# Nanobody design against an IS200/IS605 family transposase

The target is an IS200/IS605 family transposase from Dyadobacter chenwenxiniae, possibly a single domain of it.

Target sequence: MADTFSQVHLHFIFTPKFRASLIAPSWEADLHKYITGITKKNAHRMLAINGTADHVHMLIGFQTTQSIAAFMQDVKADSAQWINNNKFCKSRFEWQAGYGVFSYSKSNVDNVIQYILKQKEHHQKVSFIDEYRLILEKFGVDFKEGYIFKSPE

Starting nanobody, numbered sequentially along the chain: QVQLVESGGGSVQAGGSLRLSCAASGRTSSINTMAWFRQAPGKERENVAVIILGGGETYYAESVKGRFTISRDNAKNTVYLQMNSLKPEDTAVYYCAATTAFVFYLSTENVYQYWGQGTQVTVSS

Folding the sequences together gives this model.
């Protein structure tokens, strides 16, 4: 019988639809706790979660038995329903289609966690879209400006 | 911003107990994780305990597990470190630290945004 051994660390980035600044400080912590619960239900290990009003970063020790797409579908669907059931927003809350996901070696995990945990400080100087563009460039991912998370209208 | 003030340090015989306090003031409503670090002479600062505010989930370094307990008092914005069965190797300056993010494990000091001045704990044999 073959055993699977893995060290998979995935950094996820996602935003409200149109990058709207909808995640208020008054319920942001509750949202992060709720997403942590979804992550545990899917048997993954949440290492860190943080964000701002217009996006979420999380680093997850990821189990190889579930697809990334299936996990993110669960996170987005369940948390959006929770947000709407609690009426935290004036209108129906939706997540933007798509998300960033980036893998890191174990040696880089501490640096990624430090980055995630300093999100509010970081975004005093750098917009989310500028930050995300730099990440894509660092990973060598080709992109077109109009296709990375639609801006608010 | 946030200020952290430690107290409760001092000298104690091996096997004894001390309770450290960390009082938080300022814009504390955004703080979601608090921790205790310690630094012995000639060593790097190490994370010994973490508490997630709101949920109360805790994490401990293996060297202190079963002997140290981190806890909080919401009414006073205060986090405690109860240190029992103290050993000479627990001698260090103990620092309180806080951050706005959720941190679900022991991390390096660079993760924490706010720091206290430190309080000396000395355990004699």
């Amino acid at each position: 019988m073959a055993d699977t051994f893995s060290q998979v660390h995935l950094h996820f980035i996602f935003t409200p639809k149109f990058r709207a600044s909808l995640i208020a400080p008054s319920w942001e912590a509750d949202l992060h706790k709720y997403i942590t619960g979804i992550t545990k239900k899917n048997a993954h290990r949440m290492l860190a979660i943080n964000g701002t009003a217009d996006h979420v970063h999380m680093l997850i020790g990821f189990q190889t038995t579930q697809s990334i797409a299936a996990f993110m579908q669960d996170v987005k669907a369940d948390s959006a329903q929770w947000i709407n059931n609690n009426k935290f927003c004036k209108s129906r809350f939706e997540w933007q289609a798509g998300y960033g996901v980036f893998s890191y070696s174990k040696s880089n995990v501490d640096n990624v966690i430090q980055y995630i945990l300093k999100q509010k400080e970081h975004h005093q100087k750098v917009s989310f879209i500028d930050e995300y563009r730099l990440i894509l460039e660092k990973f060598g991912v080709d992109f077109k400006e109009g296709y990375i998370f639609k801006s608010p209208e | 911003q946030v200020q952290l003030v430690e107290s409760g340090g001092g000298s104690v015989q091996a096997g004894g107990s001390l309770r450290l306090s960390c009082a938080a003031s300022g814009r504390t409503s955004s703080i979601n994780t608090m921790a205790w670090f310690r630094q012995a002479p000639g060593k790097e600062r190490e994370n010994v305990a973490v508490i997630i505010l709101g949920g109360g989930e805790t994490y401990y370094a293996e060297s202190v597990k079963g002997r140290f307990t981190i806890s909080r008092d919401n009414a006073k914005n205060t986090v405690y470190l109860q240190m029992n069965s103290l050993k000479p190797e627990d001698t260090a300056v103990y620092y309180c630290a806080a951050t706005t993010a959720f941190v679900f494990y022991l991390s390096t000091e660079n993760v924490y945004q706010y720091w206290g001045q430190g309080t000396q704990v000395t355990v004699s044999s």

All structures and effects here come from computational prediction, and real binding may differ.

## Design 1: asparagine 32 to isoleucine, alanine 101 to threonine

The binder's Asn32, in CDR1, grazes the target's Ala29, while Ala101, in CDR3, rests against target Asn50 and Leu117. Together the mutations are predicted to be very harmful. No reliable pose emerges, and neither can be blamed individually.

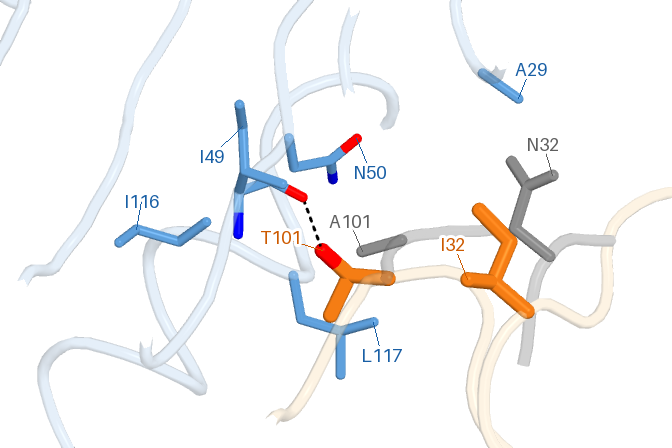
Asparagine 32 to isoleucine and alanine 101 to threonine, with old side chains gray, new ones orange, and target Ala29, Asn50 and Leu117 among the residues in blue. These views use one predicted model apiece and draw its polar contacts as dashes; the discussion ignores those that don't recur across predictions.

## Design 2: threonine 99 to proline

Thr99 in the binder's CDR3 only brushes target Leu117. The design ranks lower than the running best, and its placement is uncertain. Proline restricts the backbone and lacks an amide hydrogen, which may disturb the base of the loop.

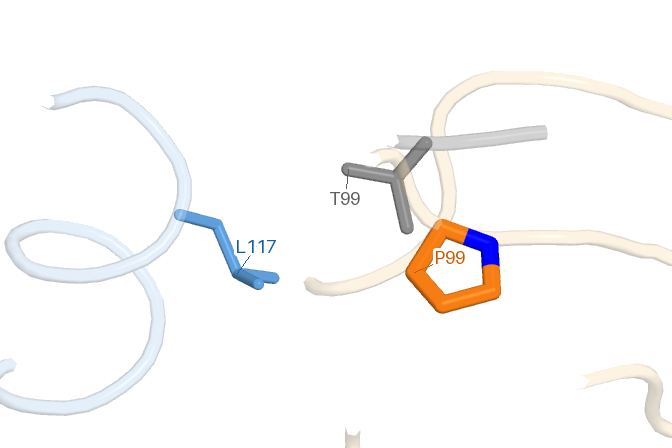
Threonine 99 to proline, beside target Leu117.

## Design 3: phenylalanine 102 to serine

The binder's Phe102, in CDR3, lies against Ala29, His32 and Lys33 of a target helix and Ile49 of a target strand, with which it also shares a backbone hydrogen bond. The predicted effect is strongly negative. The model finds no dependable complex, probably because small, polar serine cannot fill the ring's place.

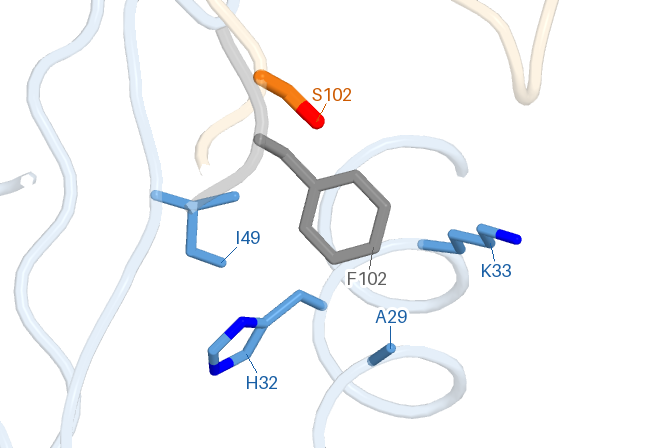
Phenylalanine 102 to serine, with target Ala29, His32, Lys33 and Ile49.

## Design 4: threonine 108 to glycine

Thr108 in the binder's CDR3 makes slight contact with Asp110 on a target helix. This design ranks much higher and becomes the running best. The Gly108 backbone hydrogen bonds to that aspartate, suggesting that losing the side chain lets the loop approach or bend more favorably.

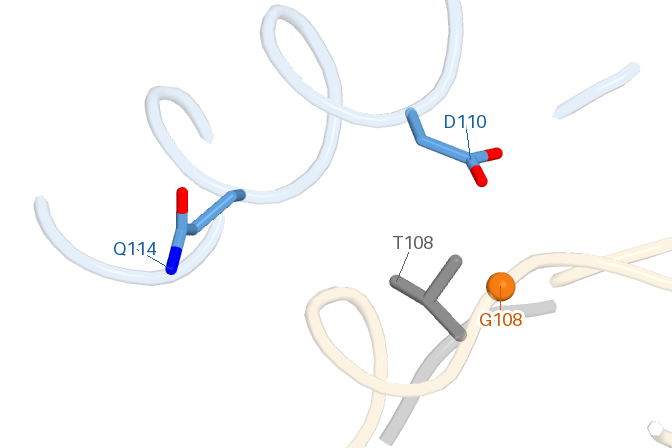
Threonine 108 to glycine, near target Asp110 and Gln114.

## Design 5: threonine 100 to asparagine

The binder's Thr100, also in CDR3, lightly touches target Asn50 and Leu117. The mutation is predicted to be very harmful. Asn100 grazes only Leu117, and binder Asn110 loses a hydrogen bond to target Asn111. The loop may have shifted, though these small changes hardly explain so large a drop.

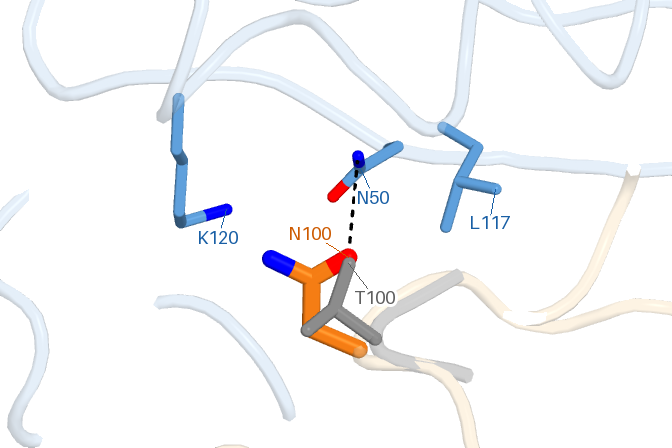
Threonine 100 to asparagine, with target Asn50, Leu117 and Lys120.

## Design 6: alanine 101 to glycine

In the running best, binder Ala101 sits against target Asn50. The predicted effect is negative. Gly101 merely skims target Ile49, Asn50 and Leu117. Binder Thr99 and Val103 gain packing on Leu117, while binder Gln113 loses it and binder Asn110 leaves target Gln114. The alanine methyl probably both fills space and steadies the loop.

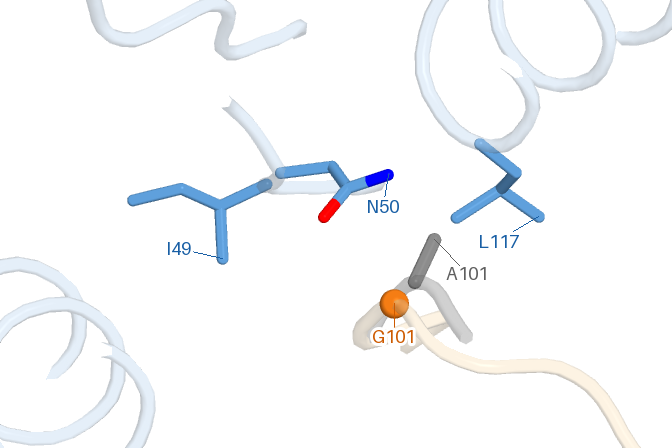
Alanine 101 to glycine, facing target Ile49, Asn50 and Leu117.

## Design 7: phenylalanine 102 to isoleucine

The ring of binder Phe102 spans target Ala29, His32, Lys33 and Ile49. Its replacement ranks far below the running best and yields no trustworthy pose. Hydrophobicity alone seems insufficient, since isoleucine is shorter, branches near the backbone and has no flat face.

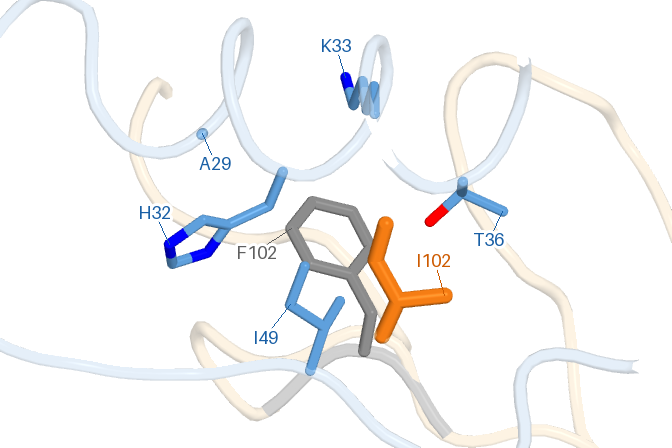
Phenylalanine 102 to isoleucine, among target Ala29, His32, Lys33, Thr36 and Ile49.

## Design 8: threonine 100 to asparagine, valine 111 to glycine

Binder Thr100 brushes target Asn50 and Leu117, and Val111, later in CDR3, presses on target Asp110 and Ile113. The pair is predicted to be helpful, and both mutations enter the running best.

Asn100 keeps those light contacts and adds target Lys120, while Gly111 skims target Gln114, Leu117 and Lys118. Binder Val103 gains packing on target Leu117 and binder Tyr105 on target Arg45. Binder Ser107 replaces Tyr105 in hydrogen bonding to target Asp110, and binder Asn110 loses its contacts with target Asn111 and Gln114. Because Asn100 alone ranks much lower in design 5, glycine appears to make the difference, perhaps by letting the loop resettle along the helix.

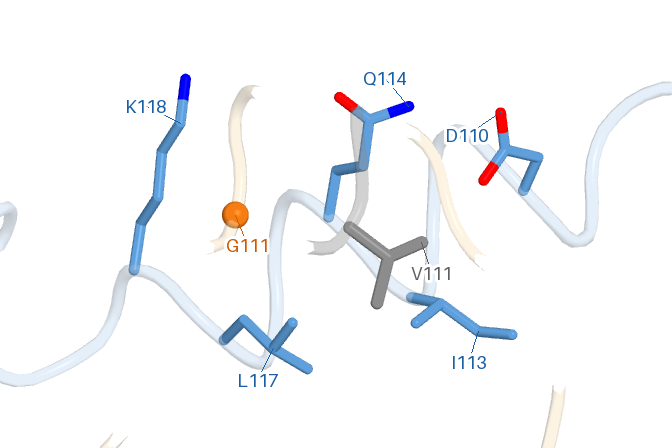
Valine 111 to glycine, alongside target Asp110, Ile113, Gln114, Leu117 and Lys118.

## Design 9: tyrosine 105 to isoleucine

Tyr105 in the binder's CDR3 contacts target Arg45, Leu47, Val109 and Ile113. The design ranks higher and takes over as the running best. Ile105 packs only against Leu47. Binder Asn110 gains packing on target Gln114 and a backbone hydrogen bond to target Lys118, while binder Ser107 loses its bond to target Asp110. A compact, beta-branched residue may suit the loop beside the target strand better than a bulky ring.

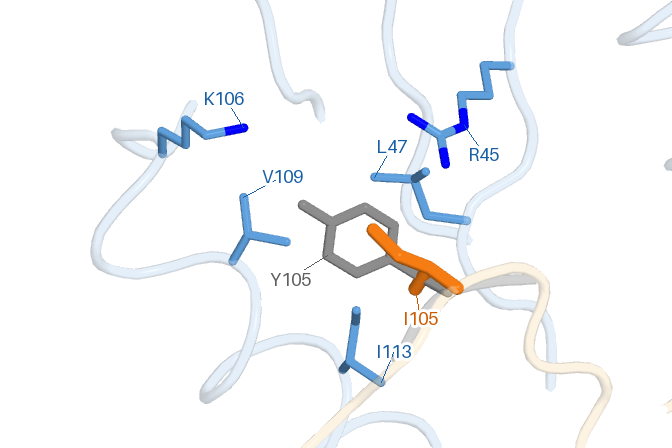
Tyrosine 105 to isoleucine, with target Arg45, Leu47, Val109 and Ile113.

## Design 10: glycine 111 to arginine

Binder Gly111 passes lightly over target Gln114, Leu117 and Lys118. The predicted effect is strongly negative, with no reliable placement. Arginine probably lacks room against the helix, and it would bring positive charge near Lys118.

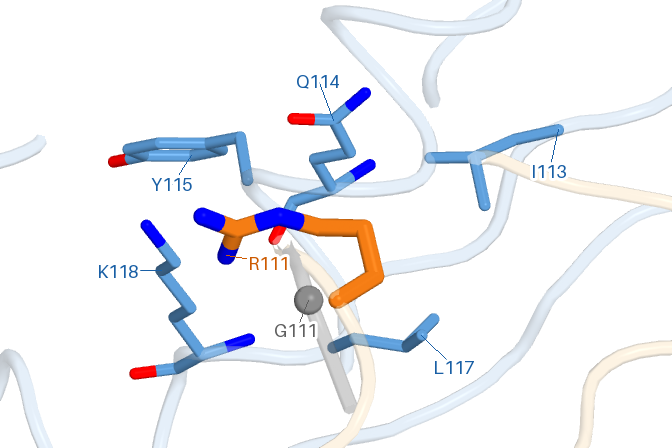
Glycine 111 to arginine, laid onto the earlier design's pose near target Gln114, Leu117 and Lys118.

## Design 11: isoleucine 105 to threonine

Binder Ile105 leans on target Leu47. The mutation is predicted to be harmless but no improvement, so isoleucine stays. Thr105 just reaches target Arg45, Leu47 and Ile113, and binder Asn110 trades packing on target Gln114 for a backbone hydrogen bond to it. Compact shape seems to matter more here than hydrophobicity.

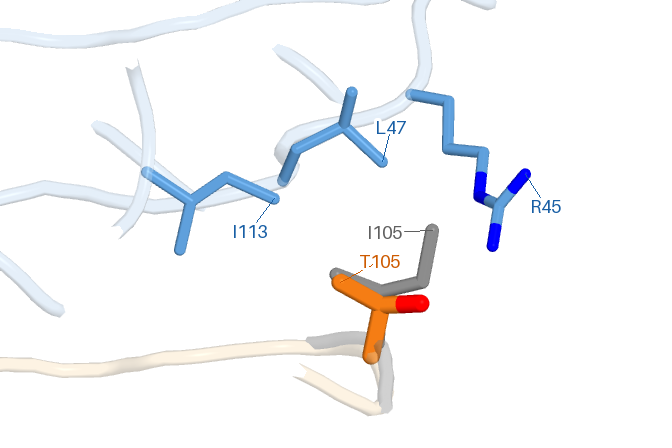
Isoleucine 105 to threonine, beside target Arg45, Leu47 and Ile113.

## Design 12: glycine 111 to asparagine

Without a side chain, binder Gly111 only grazes target Gln114, Leu117 and Lys118. This design ranks much lower than the running best. Asn111 packs against target Ile113, Gln114 and Leu117 and hydrogen bonds to the Gln114 backbone, and binder Ile105 also reaches Ile113. However, binder Asn110 loses its hydrogen bonds to Gln114 and Lys118, and binder Asn100 leaves target Lys120. The added side chain apparently makes contacts at its neighbors' expense.

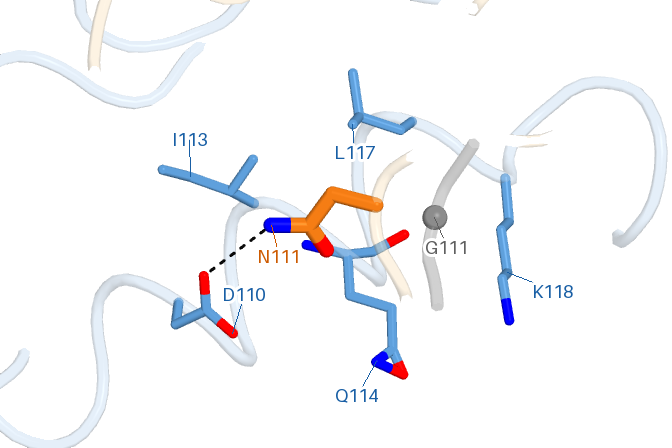
Glycine 111 to asparagine, against target Ile113, Gln114, Leu117 and Lys118.

## Design 13: alanine 101 to valine, asparagine 110 to valine

Binder Ala101 rests on target Asn50 and Leu117. Binder Asn110, in CDR3, packs against and hydrogen bonds to target Gln114, with a backbone bond to target Lys118. The combination is predicted to be very harmful.

Val101 keeps alanine's partners. Val110 packs against Gln114 and Lys118, but its only hydrogen bond is from its backbone to Gln114, and binder Asn100 loses target Lys120. Crowding at 101 or loss of the amide at 110 could be responsible, and this design cannot separate them.

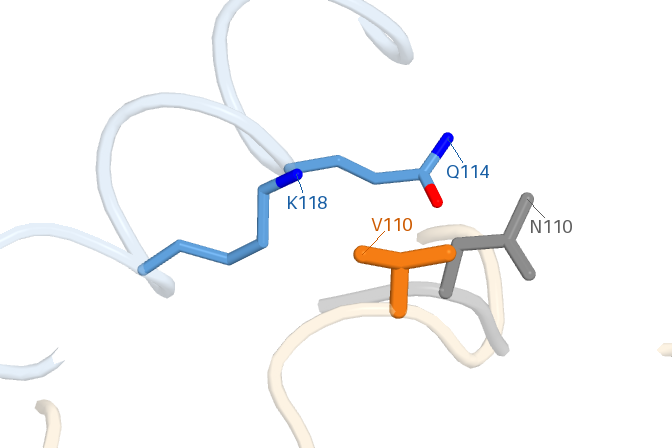
Asparagine 110 to valine, next to target Gln114 and Lys118.

## Design 14: phenylalanine 102 to leucine

Binder Phe102 covers target Ala29, His32, Lys33 and Ile49. With leucine, the design ranks lower. Leu102 keeps the backbone bond to Ile49 and most of the packing but misses Ala29, so it probably underfills the site. Binder Asn110 swaps packing on target Gln114 for a backbone hydrogen bond.

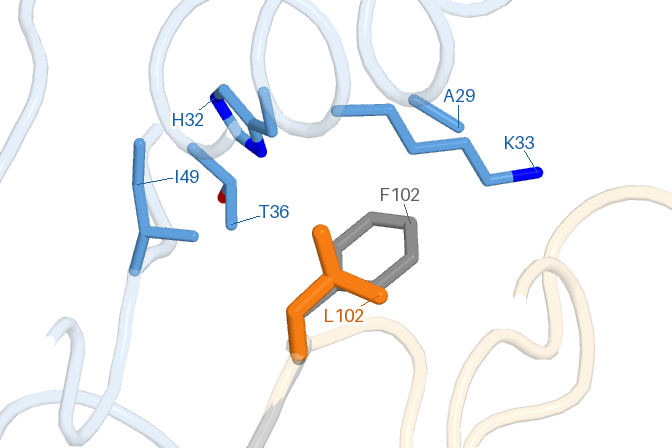
Phenylalanine 102 to leucine, with target Ala29, His32, Lys33, Thr36 and Ile49.

## Design 15: phenylalanine 102 to tryptophan

Binder Phe102 again starts out against target Ala29, His32, Lys33 and Ile49. The predicted effect is negative. Trp102 retains every contact and adds a hydrogen bond to the Ala29 backbone, but the salt bridge from Glu57 in the binder's CDR2 to target Lys40 disappears. Binder Asn110 gains a backbone bond to target Gln114 while losing its packing there and its bond to target Lys118. The larger ring may nudge the nanobody out of position.

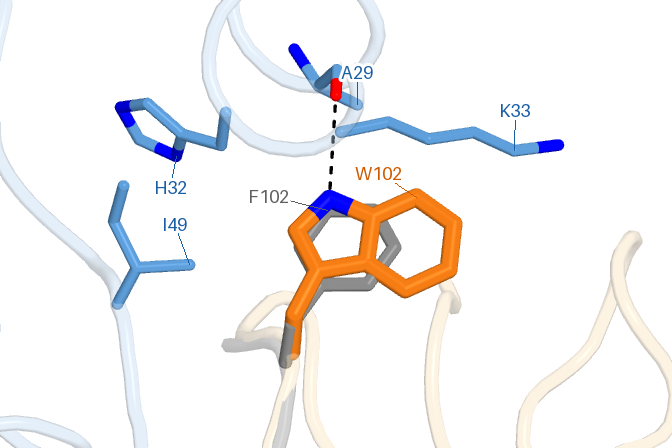
Phenylalanine 102 to tryptophan, amid target Ala29, His32, Lys33 and Ile49.

## Design 16: alanine 101 to lysine, tyrosine 112 to lysine

Binder Ala101 and Tyr112, both in CDR3, lie against target Leu117, and Ala101 also meets target Asn50. The design ranks far lower and has no dependable pose. Long, charged side chains are probably unwelcome around this leucine, near target Lys118 and Lys120, but either mutation could account for the result.

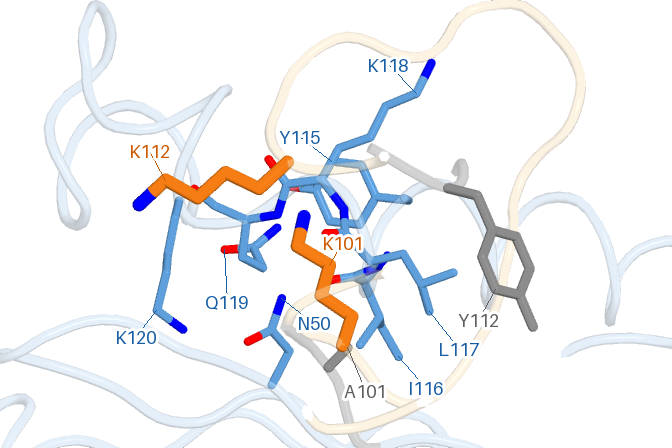
Alanine 101 to lysine and tyrosine 112 to lysine, laid onto the earlier design's pose near target Asn50, Leu117, Lys118 and Lys120.

## The final design

Design 9 is the best overall, ranking far above the start with a confidently predicted interface. It carries threonine 100 to asparagine, tyrosine 105 to isoleucine, threonine 108 to glycine and valine 111 to glycine.

Final sequence: QVQLVESGGGSVQAGGSLRLSCAASGRTSSINTMAWFRQAPGKERENVAVIILGGGETYYAESVKGRFTISRDNAKNTVYLQMNSLKPEDTAVYYCAATNAFVFILSGENGYQYWGQGTQVTVSS

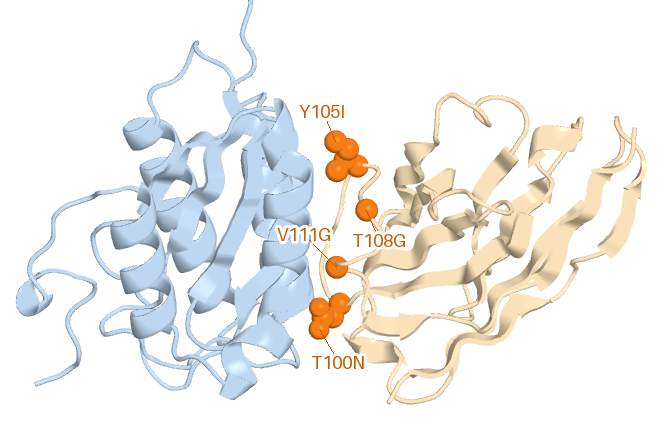
The final complex, with the target pale blue, the binder pale orange and side chains that differ from the start as orange spheres.

## What this target wants from a binder

The predictions favor a CDR3 that pairs with the target's strand edge and packs against the neighboring helices. Binder Phe102 and Phe104 form backbone hydrogen bonds with target Ile49 and Leu47, respectively, and Phe104 also covers target Thr36, Met46 and Leu47. Binder Ala101, Val103 and Tyr112 surround target Leu117. Polar contacts join binder Glu57 to target Lys40, binder Gly108 to target Asp110, and binder Asn110 to target Gln114 and Lys118. Glu57, Val103 and Phe104 are never varied, so their importance is inferred from contacts alone.

The favored binder residues are phenylalanine at 102, alanine at 101, compact isoleucine or threonine at 105, and glycine at 108 and 111. Asn100 ranks well only alongside Gly111. The predictions argue against proline at 99, glycine at 101, smaller or larger replacements for Phe102, and restoring a side chain at 111. Larger residues at 101 also fare poorly, although they appear only in double mutants. Extra contacts at one position seem to count for little when they cost contacts elsewhere.